The target is Protein IcmL (DotI), from Legionellaceae.

Target sequence: MKSLLQKTLLYLVLATSSLNLYAQTDAEVCQWVKQIILNTLSIDYNYKFKDHVAFRKNYSDNAWNAIFVFLGGYVKIVRAQHLTLNPKFATDPFVESEGVSNGVHYWRVDSVVLVPELNEMVAFSMVVTKPFDRFIIQSVDMVKKDNP

Starting minibinder: SPFSGLTKKARERMVRKMIKQIRGELKEKLSEERKEVLRRVIKILIKNYPEVLGKEEYEELMRKLENN

Computed backbone of the complex, before any changes:
């Protein structure tokens, strides 16, 4: 009797911990990614590095490096041409797939953004997890397409 | 792999989702700004993904956009 109760309590603790890591809906992760993309791409000729420092904690090192390299090209153009970027979603972010990898639940969130001032369309595919009740972007893939 | 990114097949699925979302938006009146964004998007899609958005569907979407 006593060991069954101890096993039951352990299962409840483990289930609760797993539910906290798994509790977010597709809509919530998509809205969060939407804000991340808007923050990333809404830059102007006065852009300063400090404007993005607060967002670094939302990324793995690999995902941050990908975003940083991507932004560097835009920052140079934006400064040279005194632009203000107004990114427009061609699609709202959506969950392409989700599952479990190495015991960790993830969402793959896809989105496409037009940057009208640069005449570029950018596809984003982001792998997102929520360890300890906070979203983290674990990877970012990007493909650019121009208007000819 | 759950961490694979934007393969050709993944990009084609993404384009199909874009077209579906665009058709959904066209069911309601759009601002002139939004119509211009979608026009530019559709032009990029026919150029870069003709295997997904063909000429007939491109022309249909452009007509619906103009008549919106």
């Amino acid at each position: 009797m006593k060991s069954l109760l101890q096993k039951t309590l352990l299962y409840l603790v483990l289930a609760t911990s797993s539910l906290n890591l798994y509790a977010q809906t597709d809509a919530e992760v998509c809205q969060w990614v939407k804000q991340i993309i808007l923050n990333t791409l809404s830059i102007d000729y006065n852009y300063k590095f400090k404007d993005h420092v607060a967002f670094r904690k939302n990324y793995s090192d690999n995902a941050w490096n990908a975003i940083f390299v991507f932004l560097g090209g835009y920052v140079k153009i934006v400064r040279a041409q005194h632009l203000t970027l107004n990114p427009k979603f061609a699609t709202d972010p959506f969950v392409e797939s989700e599952g479990v990898s190495n015991g960790v639940h993830y969402w793959r969130v896809d989105s496409v953004v037009l940057v009208p001032e640069l005449n570029e369309m950018v596809a984003f595919s982001m792998v997102v997890t929520k360890p300890f009740d906070r979203f983290i972007i674990q990877s970012v893939d990007m493909v650019k397409k121009d208007n000819p | 792999s759950p961490f694979s990114g934007l393969t050709k097949k993944a990009r084609e699925r993404m384009v199909r989702k874009m077209i579906k979302q665009i058709r959904g938006e066209l069911k309601e009146k759009l601002s002139e700004e939004r119509k211009e964004v979608l026009r530019r998007v559709i032009k990029i899609l026919i150029k870069n993904y003709p295997e997904v958005l063909g000429k007939e569907e491109y022309e249909e979407l452009m007509r619906k956009l103009e008549n919106n």

None of these binders was made or assayed, so every structure and every effect on binding is a prediction.

The first step, Q21N/E33Q, was predicted to weaken binding. Q21, on the binder's first helix, had rested against target T91 and hydrogen-bonded to the backbone of D92, whereas the shorter asparagine hardly reached T91. On the second helix, neutral Q33 gave up the salt bridge to target K88. Binder M18 also came away from T91. Either mutation could have been responsible, and neither was kept.

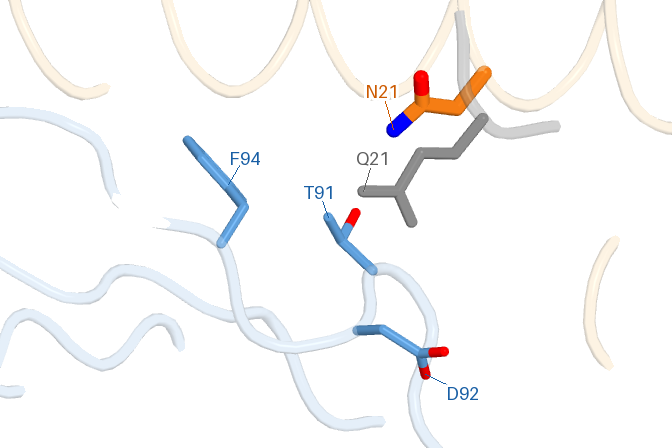
Q21N beside target T91, D92 and F94, with the old side chain in gray, the new one in orange and target residues in blue. In every panel, a dashed line is a polar contact in that particular model; the discussion ignores those that don't recur across predictions.

E33R on its own ranked far lower than the starting design, which remained the baseline. The arginine put a positive charge next to target K88, presumably turning an attraction into a repulsion. The disturbance spread, too: binder L6 lost touch with target A123, and binder Q21 lost its hydrogen bond to the target backbone at D92.

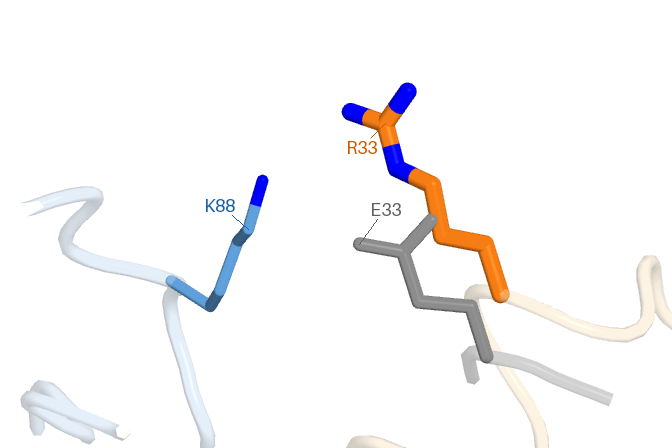
E33R next to target K88.

L6V/K17R was expected to reduce affinity and was dropped. L6, in the binder's N-terminal loop, had lain across target strand residues A123, S125, D141, M142 and V143, of which valine reached only D141. On the first helix, R17 leaned on target F94 just as lysine had. The shorter side chain at position 6 was therefore the likelier cause.

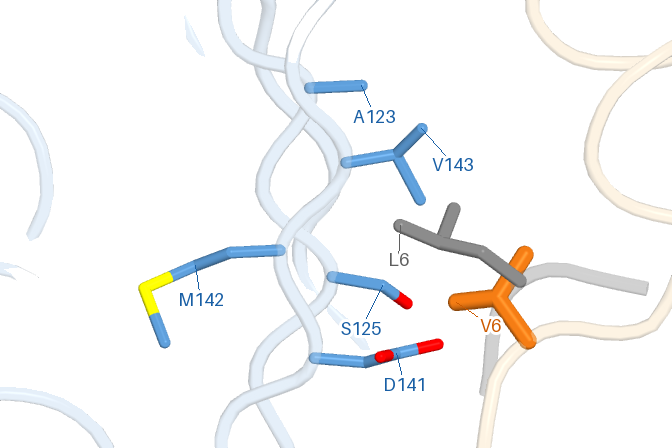
L6V with target A123, S125, D141, M142 and V143.

G5N/K47F ranked lower than the baseline and was set aside. In the binder's loop, N5 preserved glycine's backbone hydrogen bond to target D141. On the second helix, F47 kept lysine's contact with target P148 and added D146. These contacts did not explain the decline.

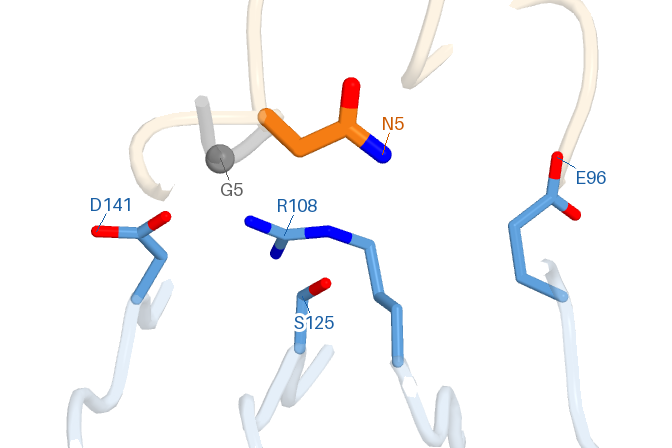
G5N with target E96, R108, S125 and D141.

The combination L6V/E33Q/R40K/L45Y was predicted to be very damaging. The binder could no longer be placed reliably on the target, leaving no new contacts to interpret. Besides changing L6 and the charge at 33, this step replaced two more second-helix residues: R40, which had engaged target L114, P116 and N119, and L45, which had touched target M121. The blame could not be divided, and the baseline stood.

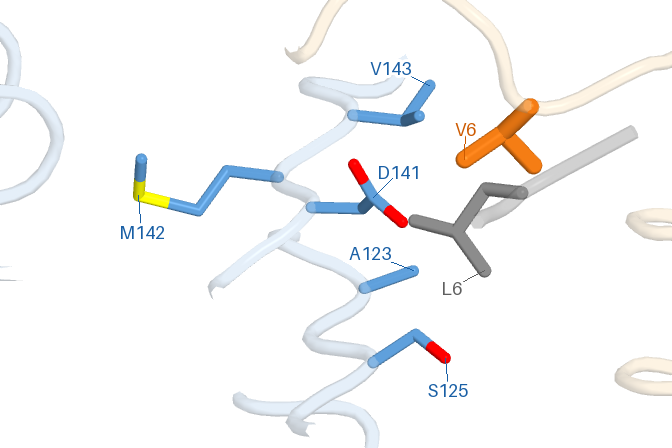
L6V, one of this step's mutations, near target A123, S125 and D141 to V143.

With L6M/Q21M/E33S/Y49F, the design was expected to be a much weaker binder, and it was discarded. No trustworthy arrangement of the complex emerged. Serine could not supply the charge that had paired with target K88, and methionine lacked the amide with which binder Q21 could bond to the target backbone. Those were plausible costs, but they could not be separated from the loop mutations at 6 and at 49, where tyrosine had contacted target K145.

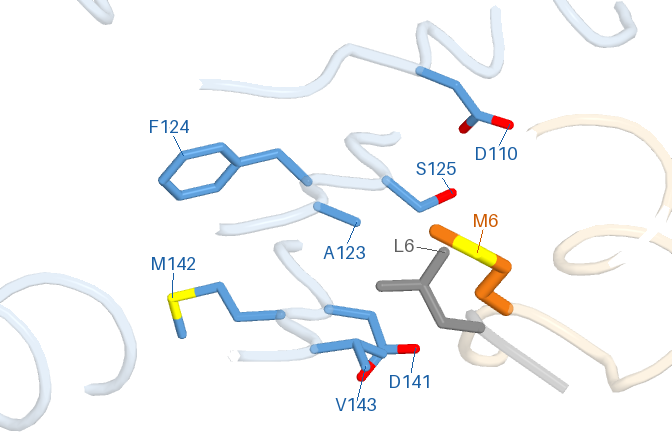
L6M among target D110, A123 to S125 and D141 to V143.

S4M/Q21R ranked far lower, so the baseline was unchanged. In the binder's loop, S4 had only grazed target D141, and M4 made a backbone hydrogen bond to target R108. Binder R21 lay against target T91 and F94 but lacked glutamine's bond to D92. Although binder P2 picked up target S101, L6 separated from target A123 and V143, and M18 from target T91. The new contacts apparently did not make up for those lost.

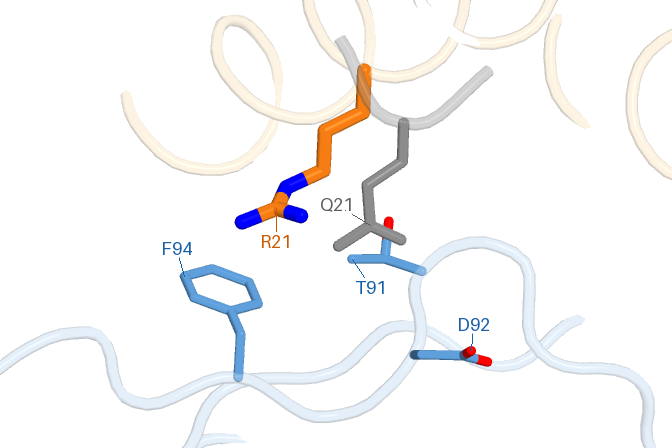
Q21R alongside target T91, D92 and F94.

The single mutation R40K was predicted to weaken binding and was not adopted. Arginine had contacted target L114 and P116 while hydrogen-bonding to the P116 backbone and to N119. Lysine retained only the L114 contact, which suggested that a positive charge was not enough at this site.

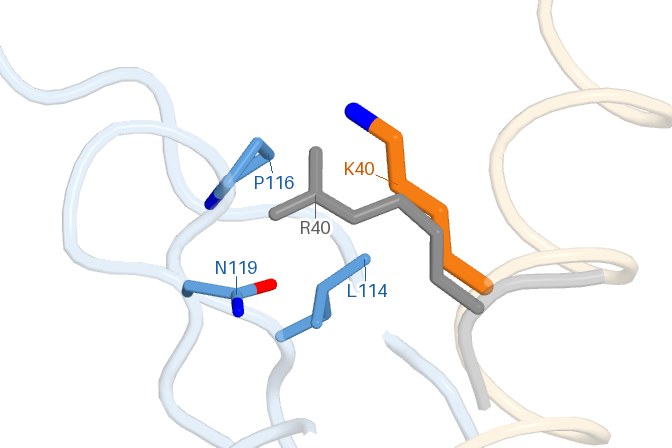
R40K facing target L114, P116 and N119.

At the same position, R40Q was predicted to be advantageous. Glutamine preserved both of arginine's hydrogen bonds and its contacts with target L114 and P116, while binder I44, a helical turn away, gained contacts with target N119 and E120. Together with the lysine result, this implied that hydrogen-bond geometry mattered more than charge, and the smaller amide may have let the helix settle closer. R40Q entered the baseline.

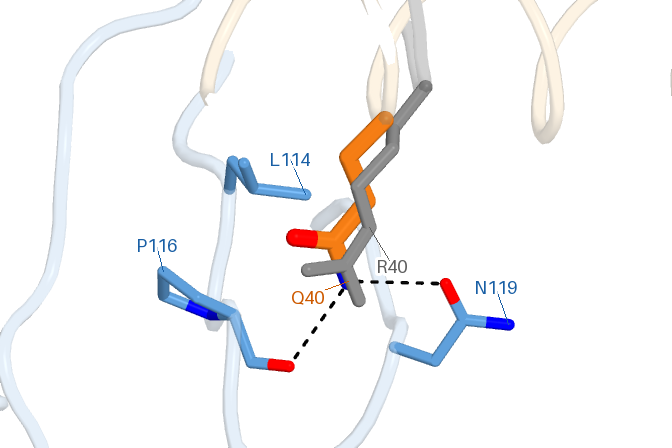
R40Q facing target L114, P116 and N119.

Against that baseline, P2T/V41M was expected to reduce affinity sharply. Loop position 2 had no lasting target contact before or after. V41, on the second helix, had nestled among target A90, L114 and M121, but methionine lost L114 and the binder moved. Binder Q21 gained hydrogen bonds to target A90 and T91, while M14, K17 and M18 parted from target V112, F94 and T91, respectively. The longer side chain probably fitted poorly in a space suited to valine. Both mutations were dropped.

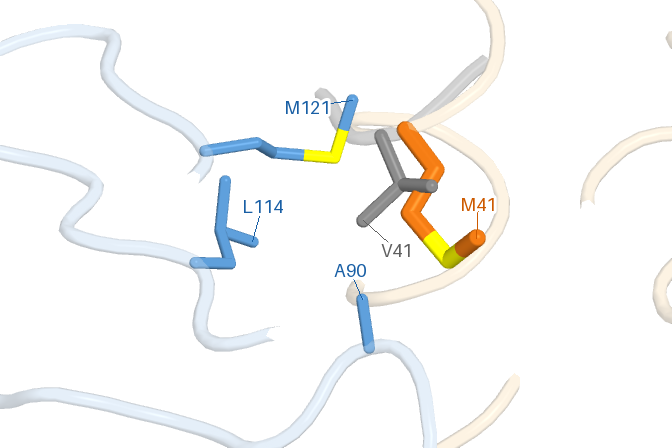
V41M amid target A90, L114 and M121.

K17E ranked lower and was not carried forward. Glutamate still lay against target F94, and the only contact lost was a distant one, between binder I44 and target E120. One possible reason was that a negative charge sat badly near target E96.

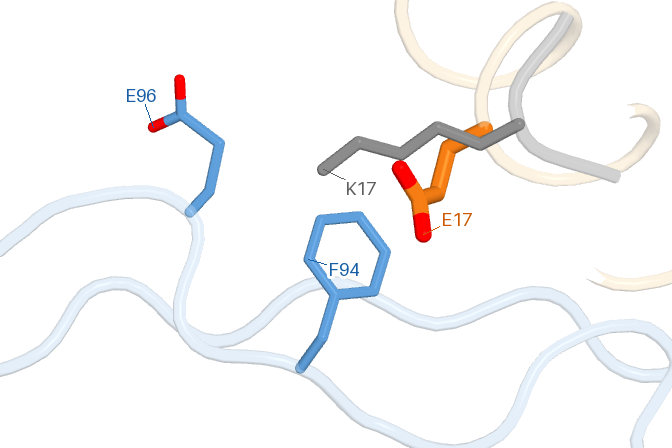
K17E near target F94 and E96.

K17A/P50A was predicted to be tolerated, with no real gain, and the baseline stayed. Alanine at 17 gave up the contact with target F94, while loop position 50 had no persistent partner either way. The F94 contact thus seemed dispensable, consistent with glutamate's charge having been the trouble in the previous step.

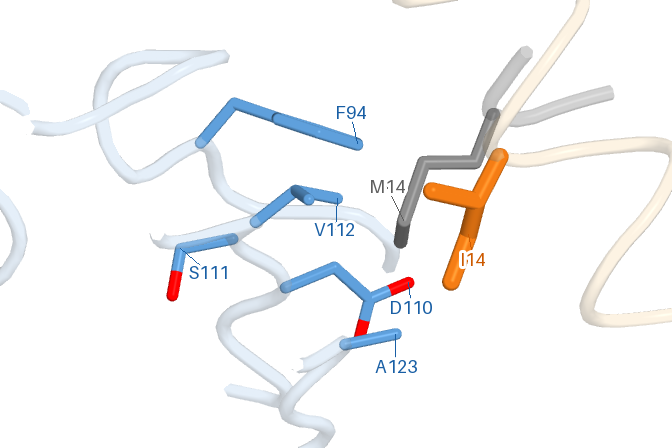
K17A near target F94 and E96.

P2S/M14I ranked about level with the baseline and did not replace it. M14, on the first helix, had pressed against target D110, V112 and A123, whereas isoleucine only brushed the first two. Binder S2 made glancing contact with target V140 and D141, where proline had made no steady contact. Close packing at 14 appeared not to be essential, unless the serine compensated.

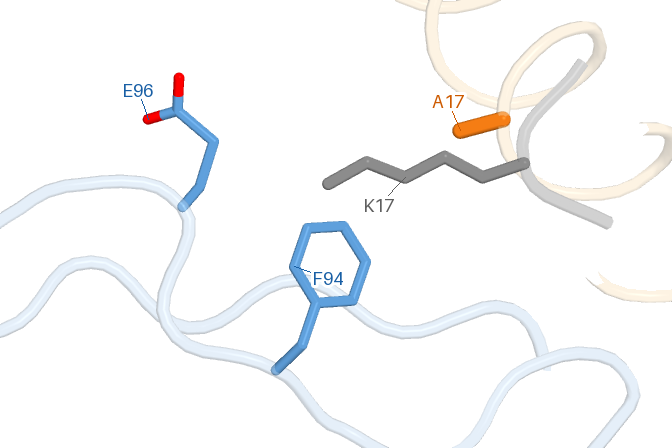
M14I with target F94, D110, S111, V112 and A123.

G5T/M18A was expected to enhance affinity, and both mutations joined the baseline. Binder G5 by then only skimmed target D141, as did threonine. On the first helix, M18 had touched target T91, V112 and M121, while alanine scarcely reached T91. Elsewhere, binder L6 gained contact with target D141, and Q21 formed a hydrogen bond to the target backbone at A90. Removing methionine may have allowed a better seating, though neither mutation was examined alone.

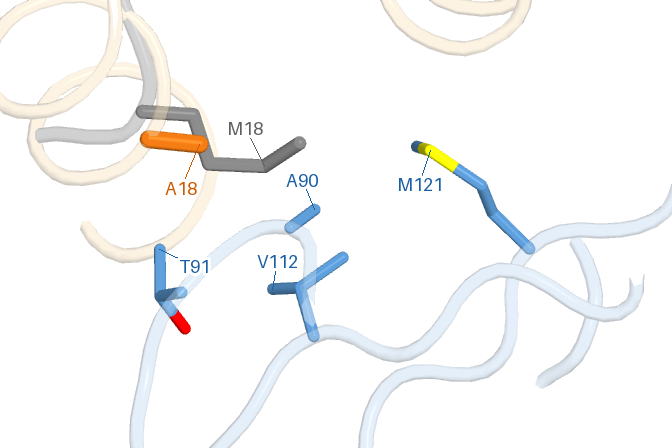
M18A opposite target A90, T91, V112 and M121.

R11G/A18R was predicted to weaken binding greatly, gave no dependable model of the complex, and was rejected. Binder R11 had contacted target V143 and formed a salt bridge with D146. Glycine could do neither and may also have loosened the first helix. Arginine at 18 would have brought a long, charged side chain to the largely nonpolar patch around target T91 and V112.

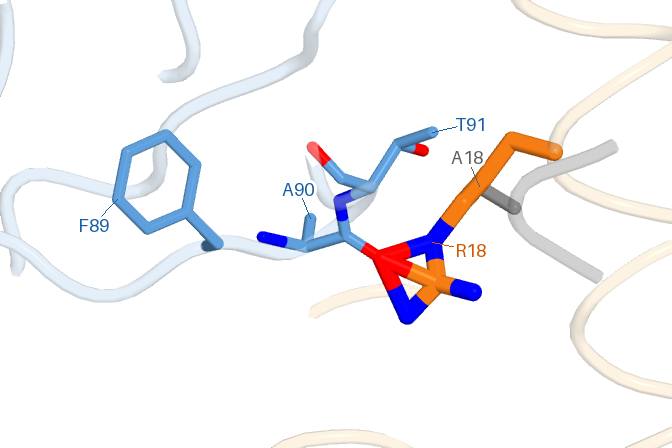
A18R beside target F89, A90 and T91.

V37Q/Y49R ranked far below the baseline, and its binding mode was uncertain. V37, on the second helix, had sat against target K88, the partner of binder E33, while loop residue Y49 had only a marginal contact with target D146. A polar glutamine may have been a poor match for the hydrocarbon stem of that lysine, but the new arginine could also have contributed. Neither was retained.

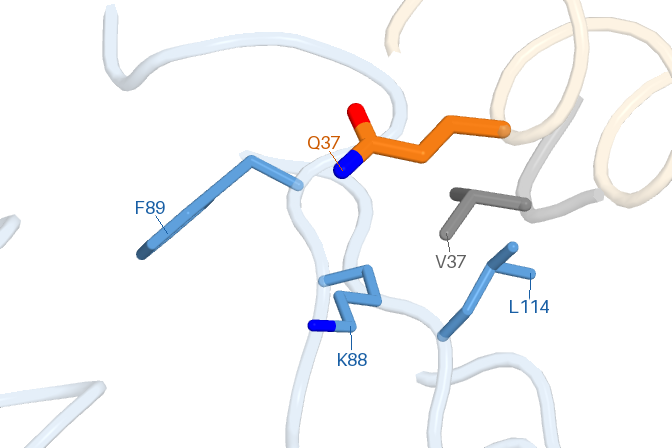
V37Q with target K88, F89 and L114.

L6M/R11Q/M14I/A18L was expected to give a stronger binder and became the baseline. Binder M6 kept leucine's partners, added target F124 and M142, and formed a backbone-to-backbone hydrogen bond with M142. Binder T5 also bonded to that backbone, and F3 settled against target F70 and M142, suggesting that the loop had paired with the edge of the target strand. Binder L18 reached target A90, T91 and V112, far more than alanine had covered.

In exchange, binder Q11 held target V143 but lost the D146 salt bridge, and I14 retained only target D110. The binder also changed position, and Q40 lost its interactions with target P116 and N119. The loop pairing and the fuller packing at 18 plausibly outweighed these losses, but no single mutation could be credited.

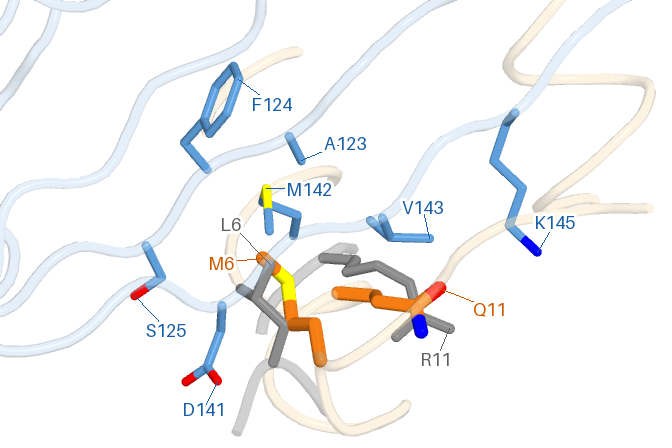
L6M and R11Q with target A123 to S125, D141 to V143 and K145.

F3M/E33G/R34E/K43L was predicted to be severely damaging and was discarded, with no credible placement of the binder. Loop residue F3 had contacted target F70, M142 and K144. On the second helix, E33 had paired with target K88, R34 had hydrogen-bonded to the target backbone at F89 and A90, and K43 had merely grazed target N147. Glycine could not form the salt bridge, nor could glutamate donate arginine's hydrogen bonds, so several anchors probably failed together.

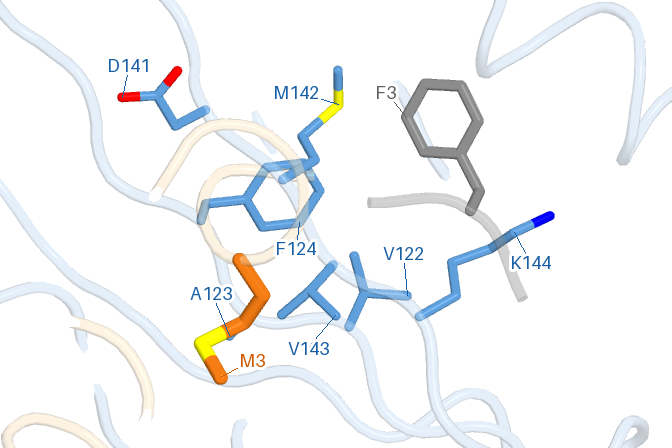
F3M, with the variant overlaid on the earlier design's pose, beside target V122 to F124 and D141 to K144.

The best design overall carried G5T/L6M/R11Q/M14I/M18L/R40Q relative to the start. It ranked far higher than the starting binder, and its interface was predicted with confidence.

Final sequence: SPFSTMTKKAQERIVRKLIKQIRGELKEKLSEERKEVLRQVIKILIKNYPEVLGKEEYEELMRKLENN

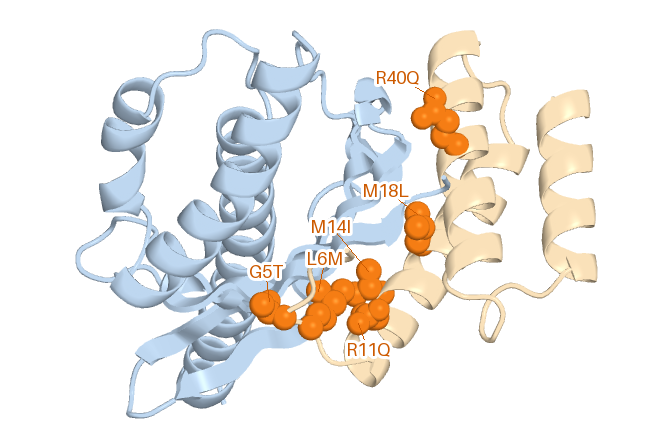
The whole final complex, with the target in pale blue, the binder in pale orange and side chains that differ from the start as orange spheres.

Overall, the predictions favored a binder that covered the target's strands with nonpolar side chains and secured the margins with polar ones. In the best design, the N-terminal loop made backbone bonds to target M142 and K144, with phenylalanine at binder position 3 and a long hydrophobic residue at 6. Binder L18, V37, V41, I44 and L45 covered the surface around target A90, V112, L114 and M121. The favored polar residues were an acid at 33 for target K88, and glutamine at 21 and arginine at 34 for the target backbone at F89 and A90. At binder position 40, glutamine ranked above arginine, and arginine above lysine. Positions 14 and 17 seemed more forgiving of lost packing.

The clearest things to avoid, each seen as a single mutation, were arginine at 33, lysine at 40 and glutamate at 17. Evidence from combined mutations, which was less certain, also argued against valine at 6, methionine at 41, arginine at 18, glutamine at 37, and giving up Q21 or the charge of E33.